# A nanobody against a Bradyrhizobium cold-shock protein

A tryptophan lies exposed on the strands of the target, a cold-shock protein from Bradyrhizobium, among phenylalanines and several positively charged side chains.

Target sequence: MKTGRIISYNNDRGFGWLRNSDGGPDLFVHVSEFPRGYDPVIGQNVSFEIEFDDRRGKTKAVGVRLI

Starting nanobody: DVQLVESGGGLVQAGGSLRVSCAASGRLSSNRPMGWFRQAPGKEREFVAAINWSSGSTYYADSVKGRFTISRDSAKNTVYLQMNSLKPEDTAVYYCAAGEYWAEGWLDDPDIYEYWGQGTQVTVSS

This is the structural model for those sequences.
């Protein structure tokens, strides 16, 4: 389980970026990974898991929960 | 909204130099990637270079590193690509692009770029 916060979100394209608390690189997150009904707010503290995106060949955040 | 217009393309001999420009309309916020991509006939769009609008940090594709220099002029709201030591394989339509967030490791992915220009043709003859 990783923690961080939302630092960028593009509502029209349905994705954003999380700042990892561990100091690692920022992480892509798709809107589908947020809790149902949540409207992303920059600065929200979250927990998440890191997963490899085979399609893009890059890592991403999944299973995002508000904390 | 941002509109991007490229200019400065043309015909140049191999070994020559050319500078293309990308004029932006609208506000360019901090920590935004401004990039150049290119597309040759029958090929997919390929990353060339990116610059962080606020910090001036740069990132280049290996195929152009050492030959191309990306820069910006904030007063003119313009991004430049100086292309030196041009080769016939550099022939392409060059597109300016703007993204929303400078994400290390993602700058070469066209999907993070929201706004695109119409392109300017660069042709390098042997």
């Amino acid at each position: 389980m990783k923690t961080g916060r939302i630092i960028s979100y593009n509502n029209d394209r349905g994705f954003g970026w999380l700042r990892n608390s561990d100091g690692g690189p920022d992480l892509f997150v798709h809107v589908s990974e947020f809790p149902r009904g949540y409207d992303p707010v920059i600065g929200q503290n979250v927990s998440f898991e890191i997963e490899f995106d085979d399609r893009r060949g890059k890592t991403k955040a999944v299973g995002v929960r508000l904390i | 909204d941002v509109q991007l217009v490229e200019s400065g393309g043309g015909l140049v001999q191999a070994g020559g130099s050319l500078r293309v420009s990308c004029a932006a309309s609208g506000r360019l916020s901090s920590n935004r990637p401004m990039g150049w991509f290119r597309q040759a006939p029958g090929k997919e769009r390929e990353f060339v270079a990116a610059i962080n609008w606020s910090s001036g940090s740069t990132y280049y594709a290996d195929s152009v590193k050492g030959r191309f220099t990306i820069s910006r002029d904030s007063a003119k709201n313009t991004v430049y690509l100086q292309m030196n030591s041009l080769k016939p394989e550099d022939t392409a339509v060059y597109y300016c692009a703007a993204g929303e967030y400078w994400a290390e490791g993602w700058l070469d992915d066209p999907d993070i770029y929201e706004y695109w220009g119409q392109g300017t043709q660069v042709t390098v003859s042997s």

That tryptophan is W17, and the nanobody meets it through CDR3. Numbering is sequential along each chain and follows no antibody scheme. Every mutation is in the binder, within CDR3 unless noted, and each mutant is built on and compared with the current lead, the best design so far. All structures and binding changes here are computed, and none is confirmed by measurement.

## The aromatic face and its basic rim

Problem: Does the Y101E, E114Q mutant gain or lose affinity for the target?

Solution: It loses predicted affinity. Y101 lies against the target's I7, S8, W17 and D26 and hydrogen bonds to R19 and D26, while E114 meets target N10 and R13. The mutant cannot be placed reliably. Trading a ring for an acid near D26 may hurt, but E114Q could contribute.

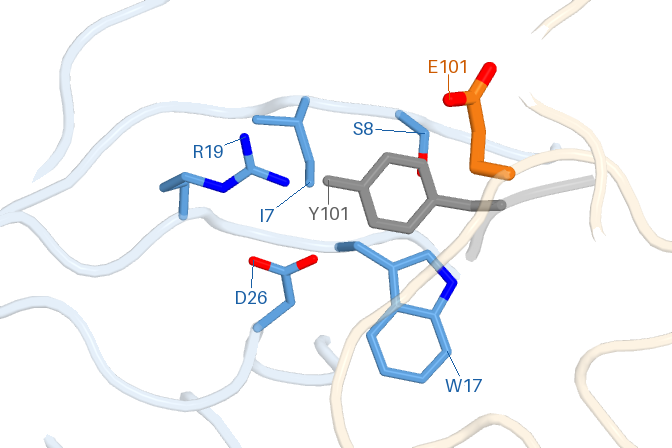
Y101E near target W17, R19 and D26, with the old side chain gray, the new one orange and the target's residues blue. These views use one predicted model apiece and draw its polar contacts as dashes; only those that persist from model to model count as bonds in the text.

Problem: Consider W106Y. Does it raise, lower or preserve binding?

Solution: It lowers predicted binding. W106 rests against target W17, F28, R56 and K58. The mutant's position is uncertain, but a smaller ring plausibly covers this surface less well.

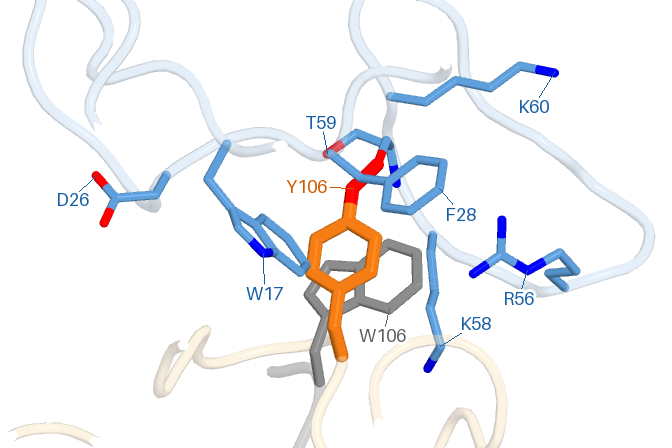
W106Y among target W17, F28, R56 and K58.

Problem: How does G105D with Y113F look for binding?

Solution: Unremarkable, with predicted binding about the same, so the lead stays. Positions 105 and 113 still hydrogen bond to target K58 and R13, respectively, through their backbones, which may explain the tolerance.

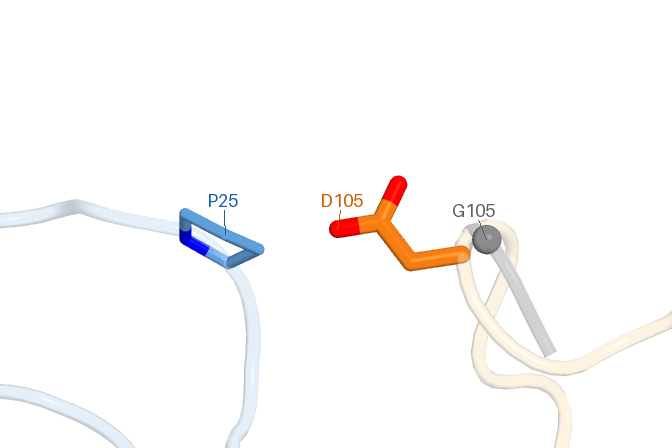
G105D beside target P25.

Problem: Does the D111Y mutant gain or lose affinity?

Solution: It gains greatly in predicted affinity and becomes the current lead. Position 111 gives up a salt bridge to target R56, keeps its backbone bond to R13, and now packs against F15, F28 and R56. Covering the exposed phenylalanines seems worth more than the charge pair.

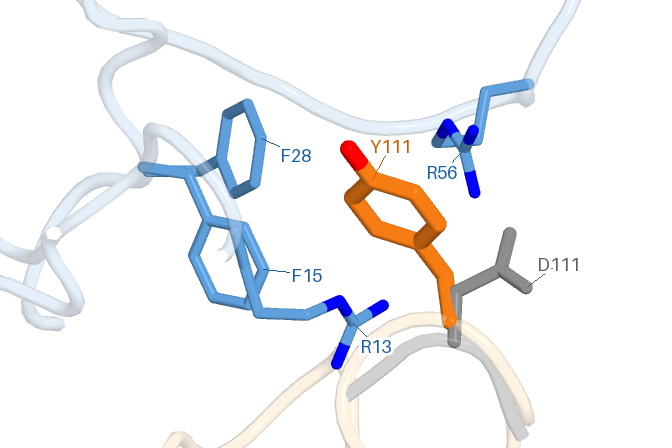
D111Y with target R13, F15, F28 and R56.

Problem: Consider G105S with Y111R. Is binding raised, lowered or preserved?

Solution: It is sharply lowered in the prediction. S105 keeps the backbone bond to target K58, but R111 leaves F15 and F28 and brings positive charge close to R56, a likely penalty. Elsewhere, W106 loses target R56 and E114 loses its bond to N10.

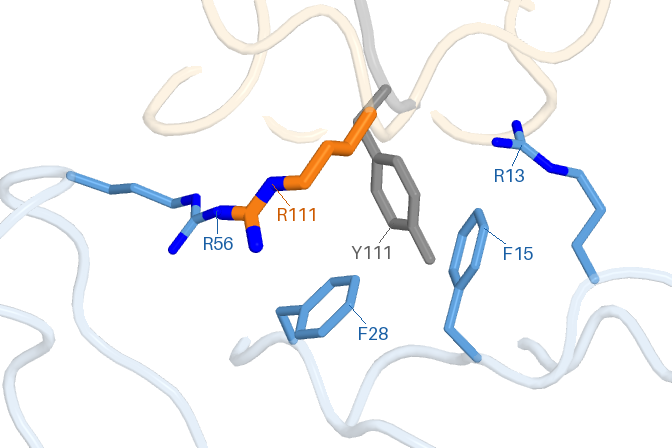
Y111R with target F15, F28 and R56.

## Around target D26 and R56

Problem: How does Y101H with E114V look for binding?

Solution: Promising: predicted binding improves, and both mutations join the current lead. H101 retains target I7, W17 and the hydrogen bond to D26, but lets go of S8 and R19. Position 114 exchanges a bond to target N10 for packing against R13 and F15. Valine may extend the nonpolar cover, though neither mutation is tested alone.

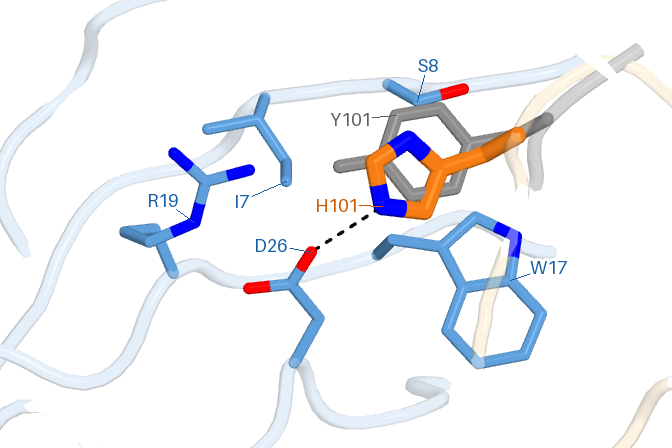
Y101H with target I7, W17, R19 and D26.

Problem: Does the H101Y, G105I mutant gain or lose affinity?

Solution: It loses heavily in predicted affinity. Y101 regains target S8 and R19, and I105 keeps the backbone bond to K58, so the contacts do not explain the drop. A branched side chain replacing glycine might strain the loop.

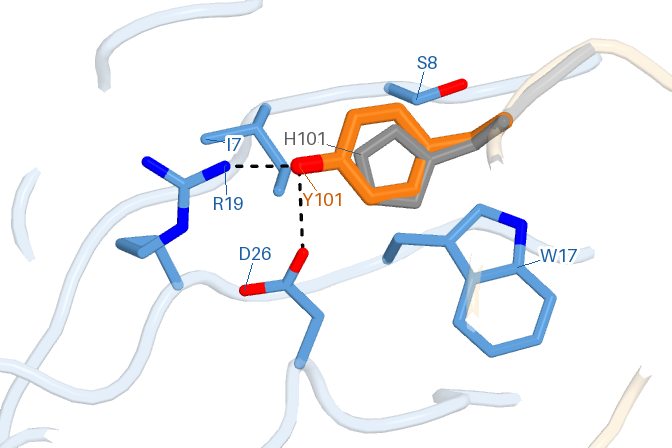
H101Y with target S8, W17, R19 and D26.

Problem: Consider D109N. Does it raise, lower or preserve binding?

Solution: It lowers computed binding. The salt bridge to target R56 disappears, and N109 only grazes K58. Asparagine is about the size of aspartate, so the charge is probably what matters.

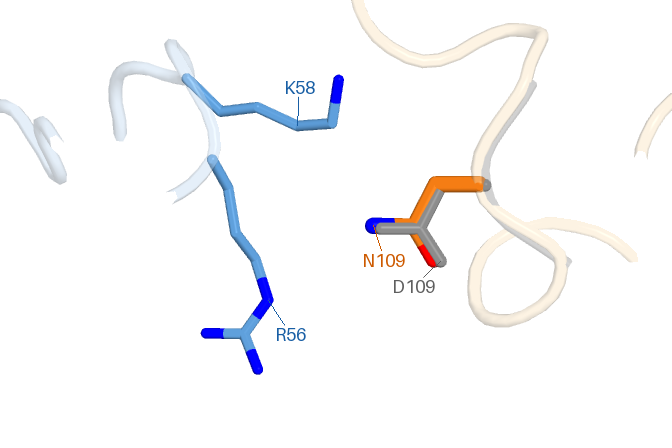
D109N near target R56 and K58.

Problem: How does Y111D with Y113P look for binding?

Solution: Very poor; predicted binding falls steeply, and no dependable bound structure emerges. The ring covering target F15 and F28 is gone. Proline also restricts the backbone and lacks an amide hydrogen, which could disturb the bond from position 113 to target R13.

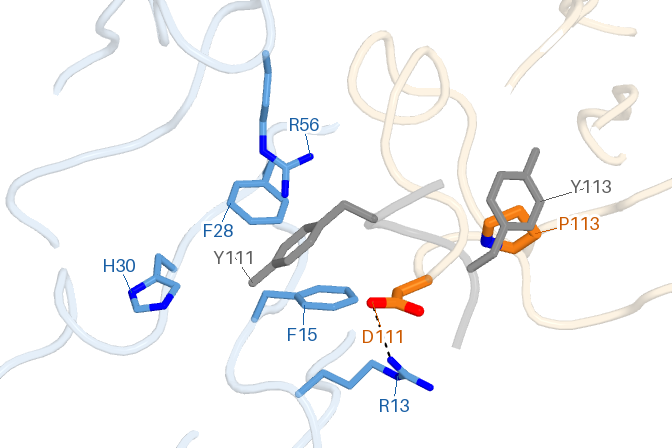
Y111D and Y113P with target R13, F15, F28 and R56.

Problem: Does the A103L, D108T mutant gain or lose affinity?

Solution: It loses modelled affinity. L103 reaches beyond target W17 to D26 and L27, while T108 forfeits the salt bridge to K58. Binder I112 gains target F28, but H101 loses I7 and Y111 loses R56. The missing charge or the shifted packing could be responsible.

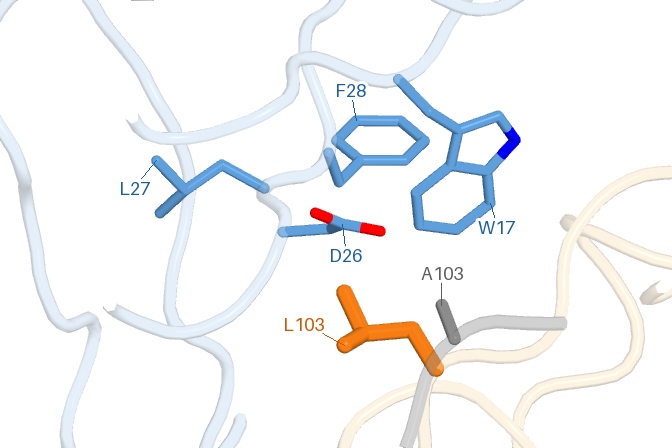
A103L with target W17, D26, L27 and F28.

## Target N10 and the phenylalanines

Problem: Consider E100Y with D109L. Is binding raised, lowered or preserved?

Solution: Predicted binding is much lower. Where E100 meets only target N10, Y100 spreads over S8, Y9, N10, F15 and W17 and bonds to the target backbone. However, L109 touches target R56 without a salt bridge, and V114 loses F15. Broader contact need not mean a better fit.

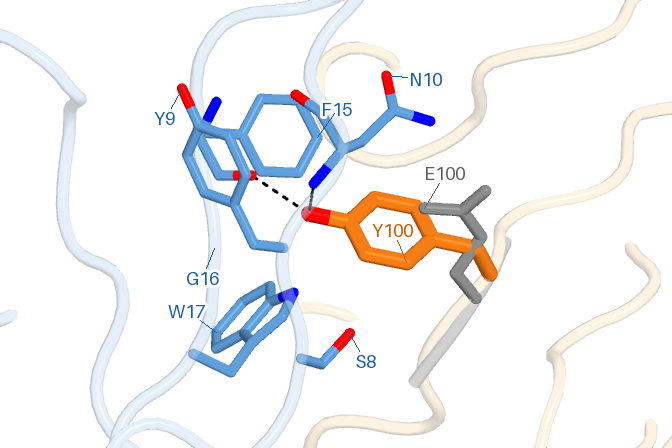
E100Y with target S8, Y9, N10, F15 and W17.

Problem: How does E100K with D108E look for binding?

Solution: Very poor; modelled binding deteriorates greatly. K100 touches target N10 but loses the hydrogen bond, and E108 fails to keep the salt bridge to K58. Lysine may be unwelcome near this basic surface, and length may matter alongside charge at 108.

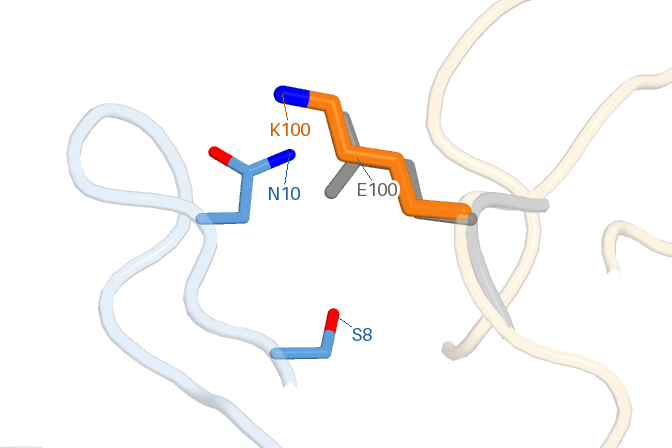
E100K beside target S8 and N10.

Problem: Does the Y111D mutant gain or lose affinity?

Solution: It loses predicted affinity. Aspartate restores the salt bridge to target R56 and keeps the backbone bond to R13, but uncovers F15 and F28. This single reversal supports the value of the ring.

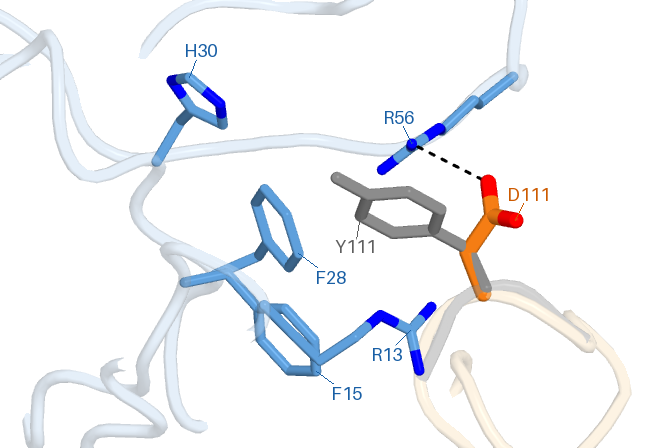
Y111D with target R13, F15, F28 and R56.

Problem: Consider E100N with Y111R. Is binding raised, lowered or preserved?

Solution: It is expected to be far lower. The mutations alter the partner of target N10 and replace the ring over F15 and F28 with a positive side chain. Repulsion from target R56 is plausible, but the modelled complex is too uncertain to show it.

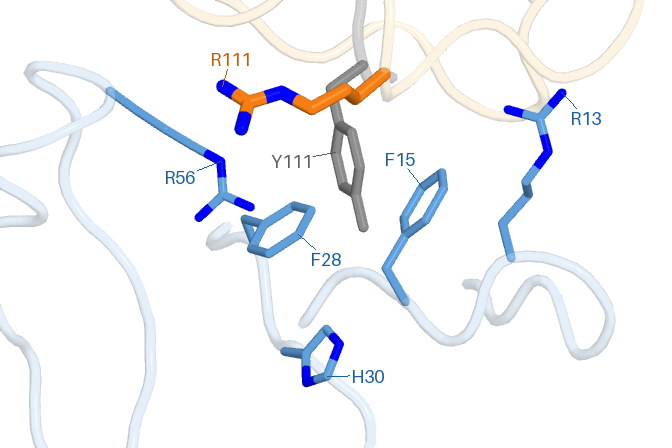
Y111R near target R13, F15, F28 and R56.

Problem: How does H101F with Y111D look for binding?

Solution: Very poor, with a large predicted loss. F101 packs against target I7, S8, W17 and D26 but cannot hydrogen bond to D26. D111 pairs with target R56 while losing the phenylalanines and the backbone bond to R13. The drop exceeds that of Y111D alone, suggesting that a polar ring at 101 helps.

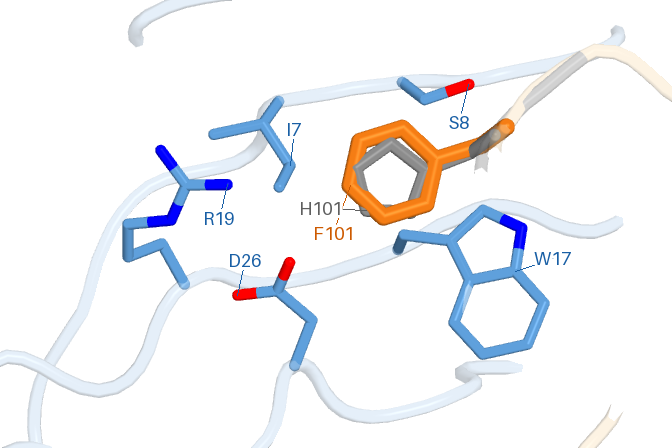
H101F with target I7, S8, W17 and D26.

## Target W17 and its surroundings

Problem: Does the I112Y mutant gain or lose affinity?

Solution: It loses a great deal of predicted affinity. Position 112 moves from target W17 to F15 and F28, and binder V114 loses F15. The larger ring may crowd a patch that its neighbours already cover.

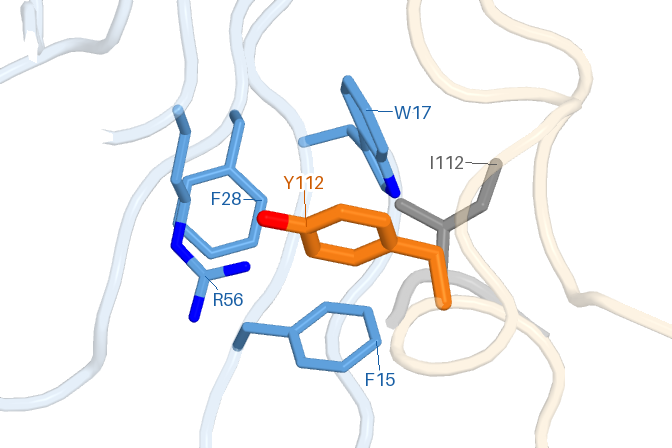
I112Y with target F15, W17 and F28.

Problem: Consider M34I, in CDR1, with G105D. Is binding raised, lowered or preserved?

Solution: Predicted binding rises, and this mutant becomes the current lead. Position 34 has no lasting target contact before or after, D105 keeps the backbone bond to target K58, and I112 gains target F28. The cause is unclear, especially as G105D makes little difference when paired with Y113F. An adjusted loop or extra negative charge may help.

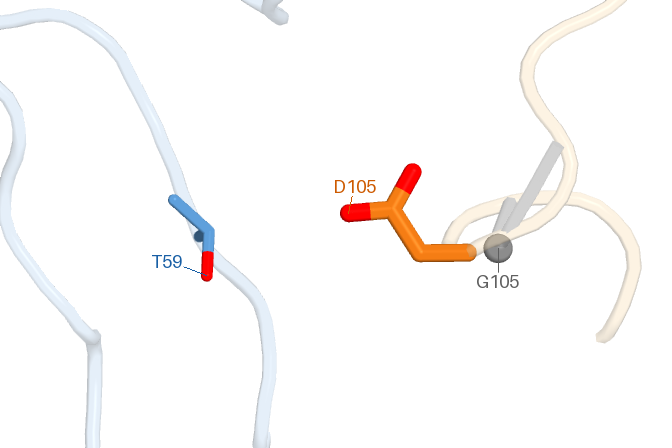
G105D near target T59.

Problem: How does H101Y with V114D look for binding?

Solution: Poor; predicted binding weakens. Y101 adds target I7, S8 and R19, while D114 trades packing on R13 and F15 for a salt bridge to R13. Binder D105 gains target P25, but W106 loses its bond to T59, I112 leaves F28 and Y113 loses its bond to R13. The new contacts apparently do not repay these losses.

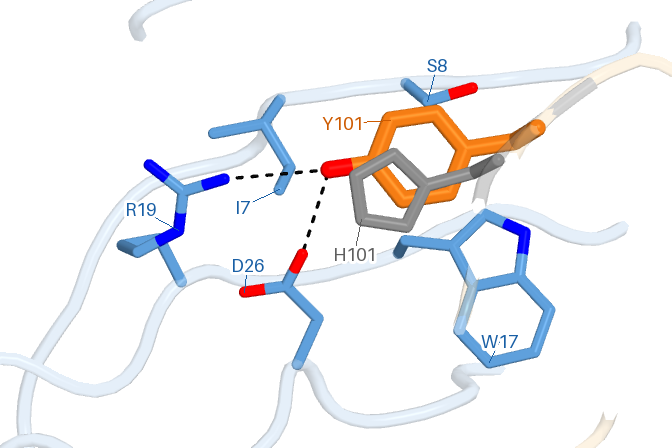
H101Y with target I7, S8, W17, R19 and D26.

Problem: Does the W106Y, Y113Q mutant gain or lose affinity?

Solution: Its computed affinity falls sharply. Y106 keeps target W17, F28 and K58 and hydrogen bonds to T59, but loses R56. Q113 retains the backbone bond to target R13, while V114 slips off R13 and F15. The result fits the earlier loss with W106Y alone, though Y113Q may add to it.

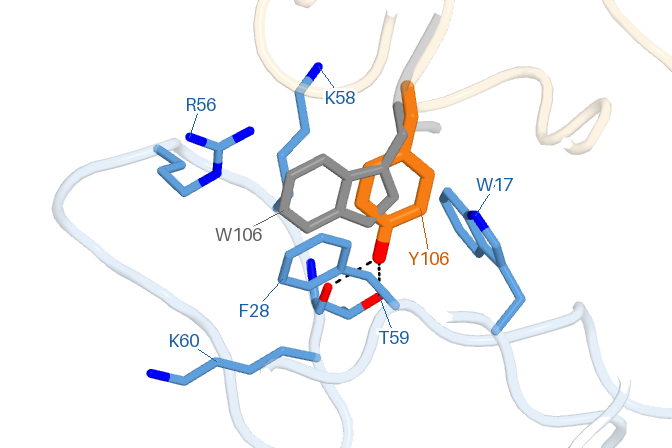
W106Y with target W17, F28, R56, K58 and T59.

## The whole interface

The best design carries M34I, Y101H, G105D, D111Y and E114V. It is predicted to bind far better than the starting nanobody, and its interface is modelled with confidence.

Final sequence: DVQLVESGGGLVQAGGSLRVSCAASGRLSSNRPIGWFRQAPGKEREFVAAINWSSGSTYYADSVKGRFTISRDSAKNTVYLQMNSLKPEDTAVYYCAAGEHWAEDWLDDPYIYVYWGQGTQVTVSS

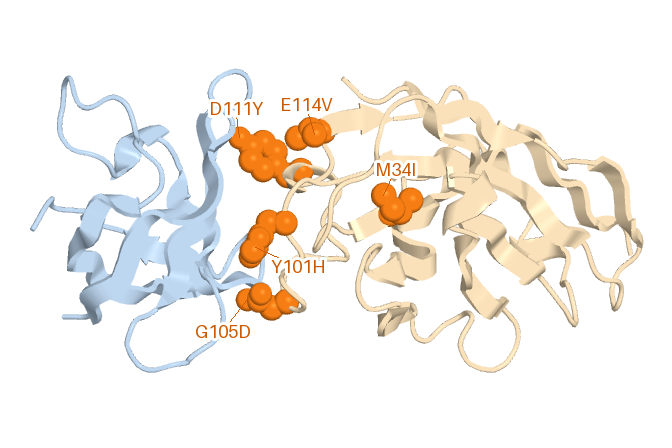
The final complex, with the target pale blue, the binder pale orange and the side chains that differ from the start as orange spheres.

The predictions favor a CDR3 that covers the target's aromatic face: tryptophan at 106 over W17 and F28, tyrosine at 111 over F15 and F28, and isoleucine at 112 against W17. Each is supported by a single mutation, as is aspartate at 109 opposite target R56.

Paired mutations give less certain support to histidine at 101 bonding to target D26, valine at 114 over R13 and F15, glutamate at 100 beside N10, a small alanine at 103 on W17, and aspartate at 108 opposite K58. Positions 105 and 113 bond through their backbones, and aspartate at 105 improves the prediction only in the company of isoleucine at 34.

The predictions disfavor a smaller ring at 106, a bulky ring at 112, either charge in place of the tyrosine at 111, and mutants that add positive charge or break the salt bridges to target R56 and K58 from positions 109 and 108.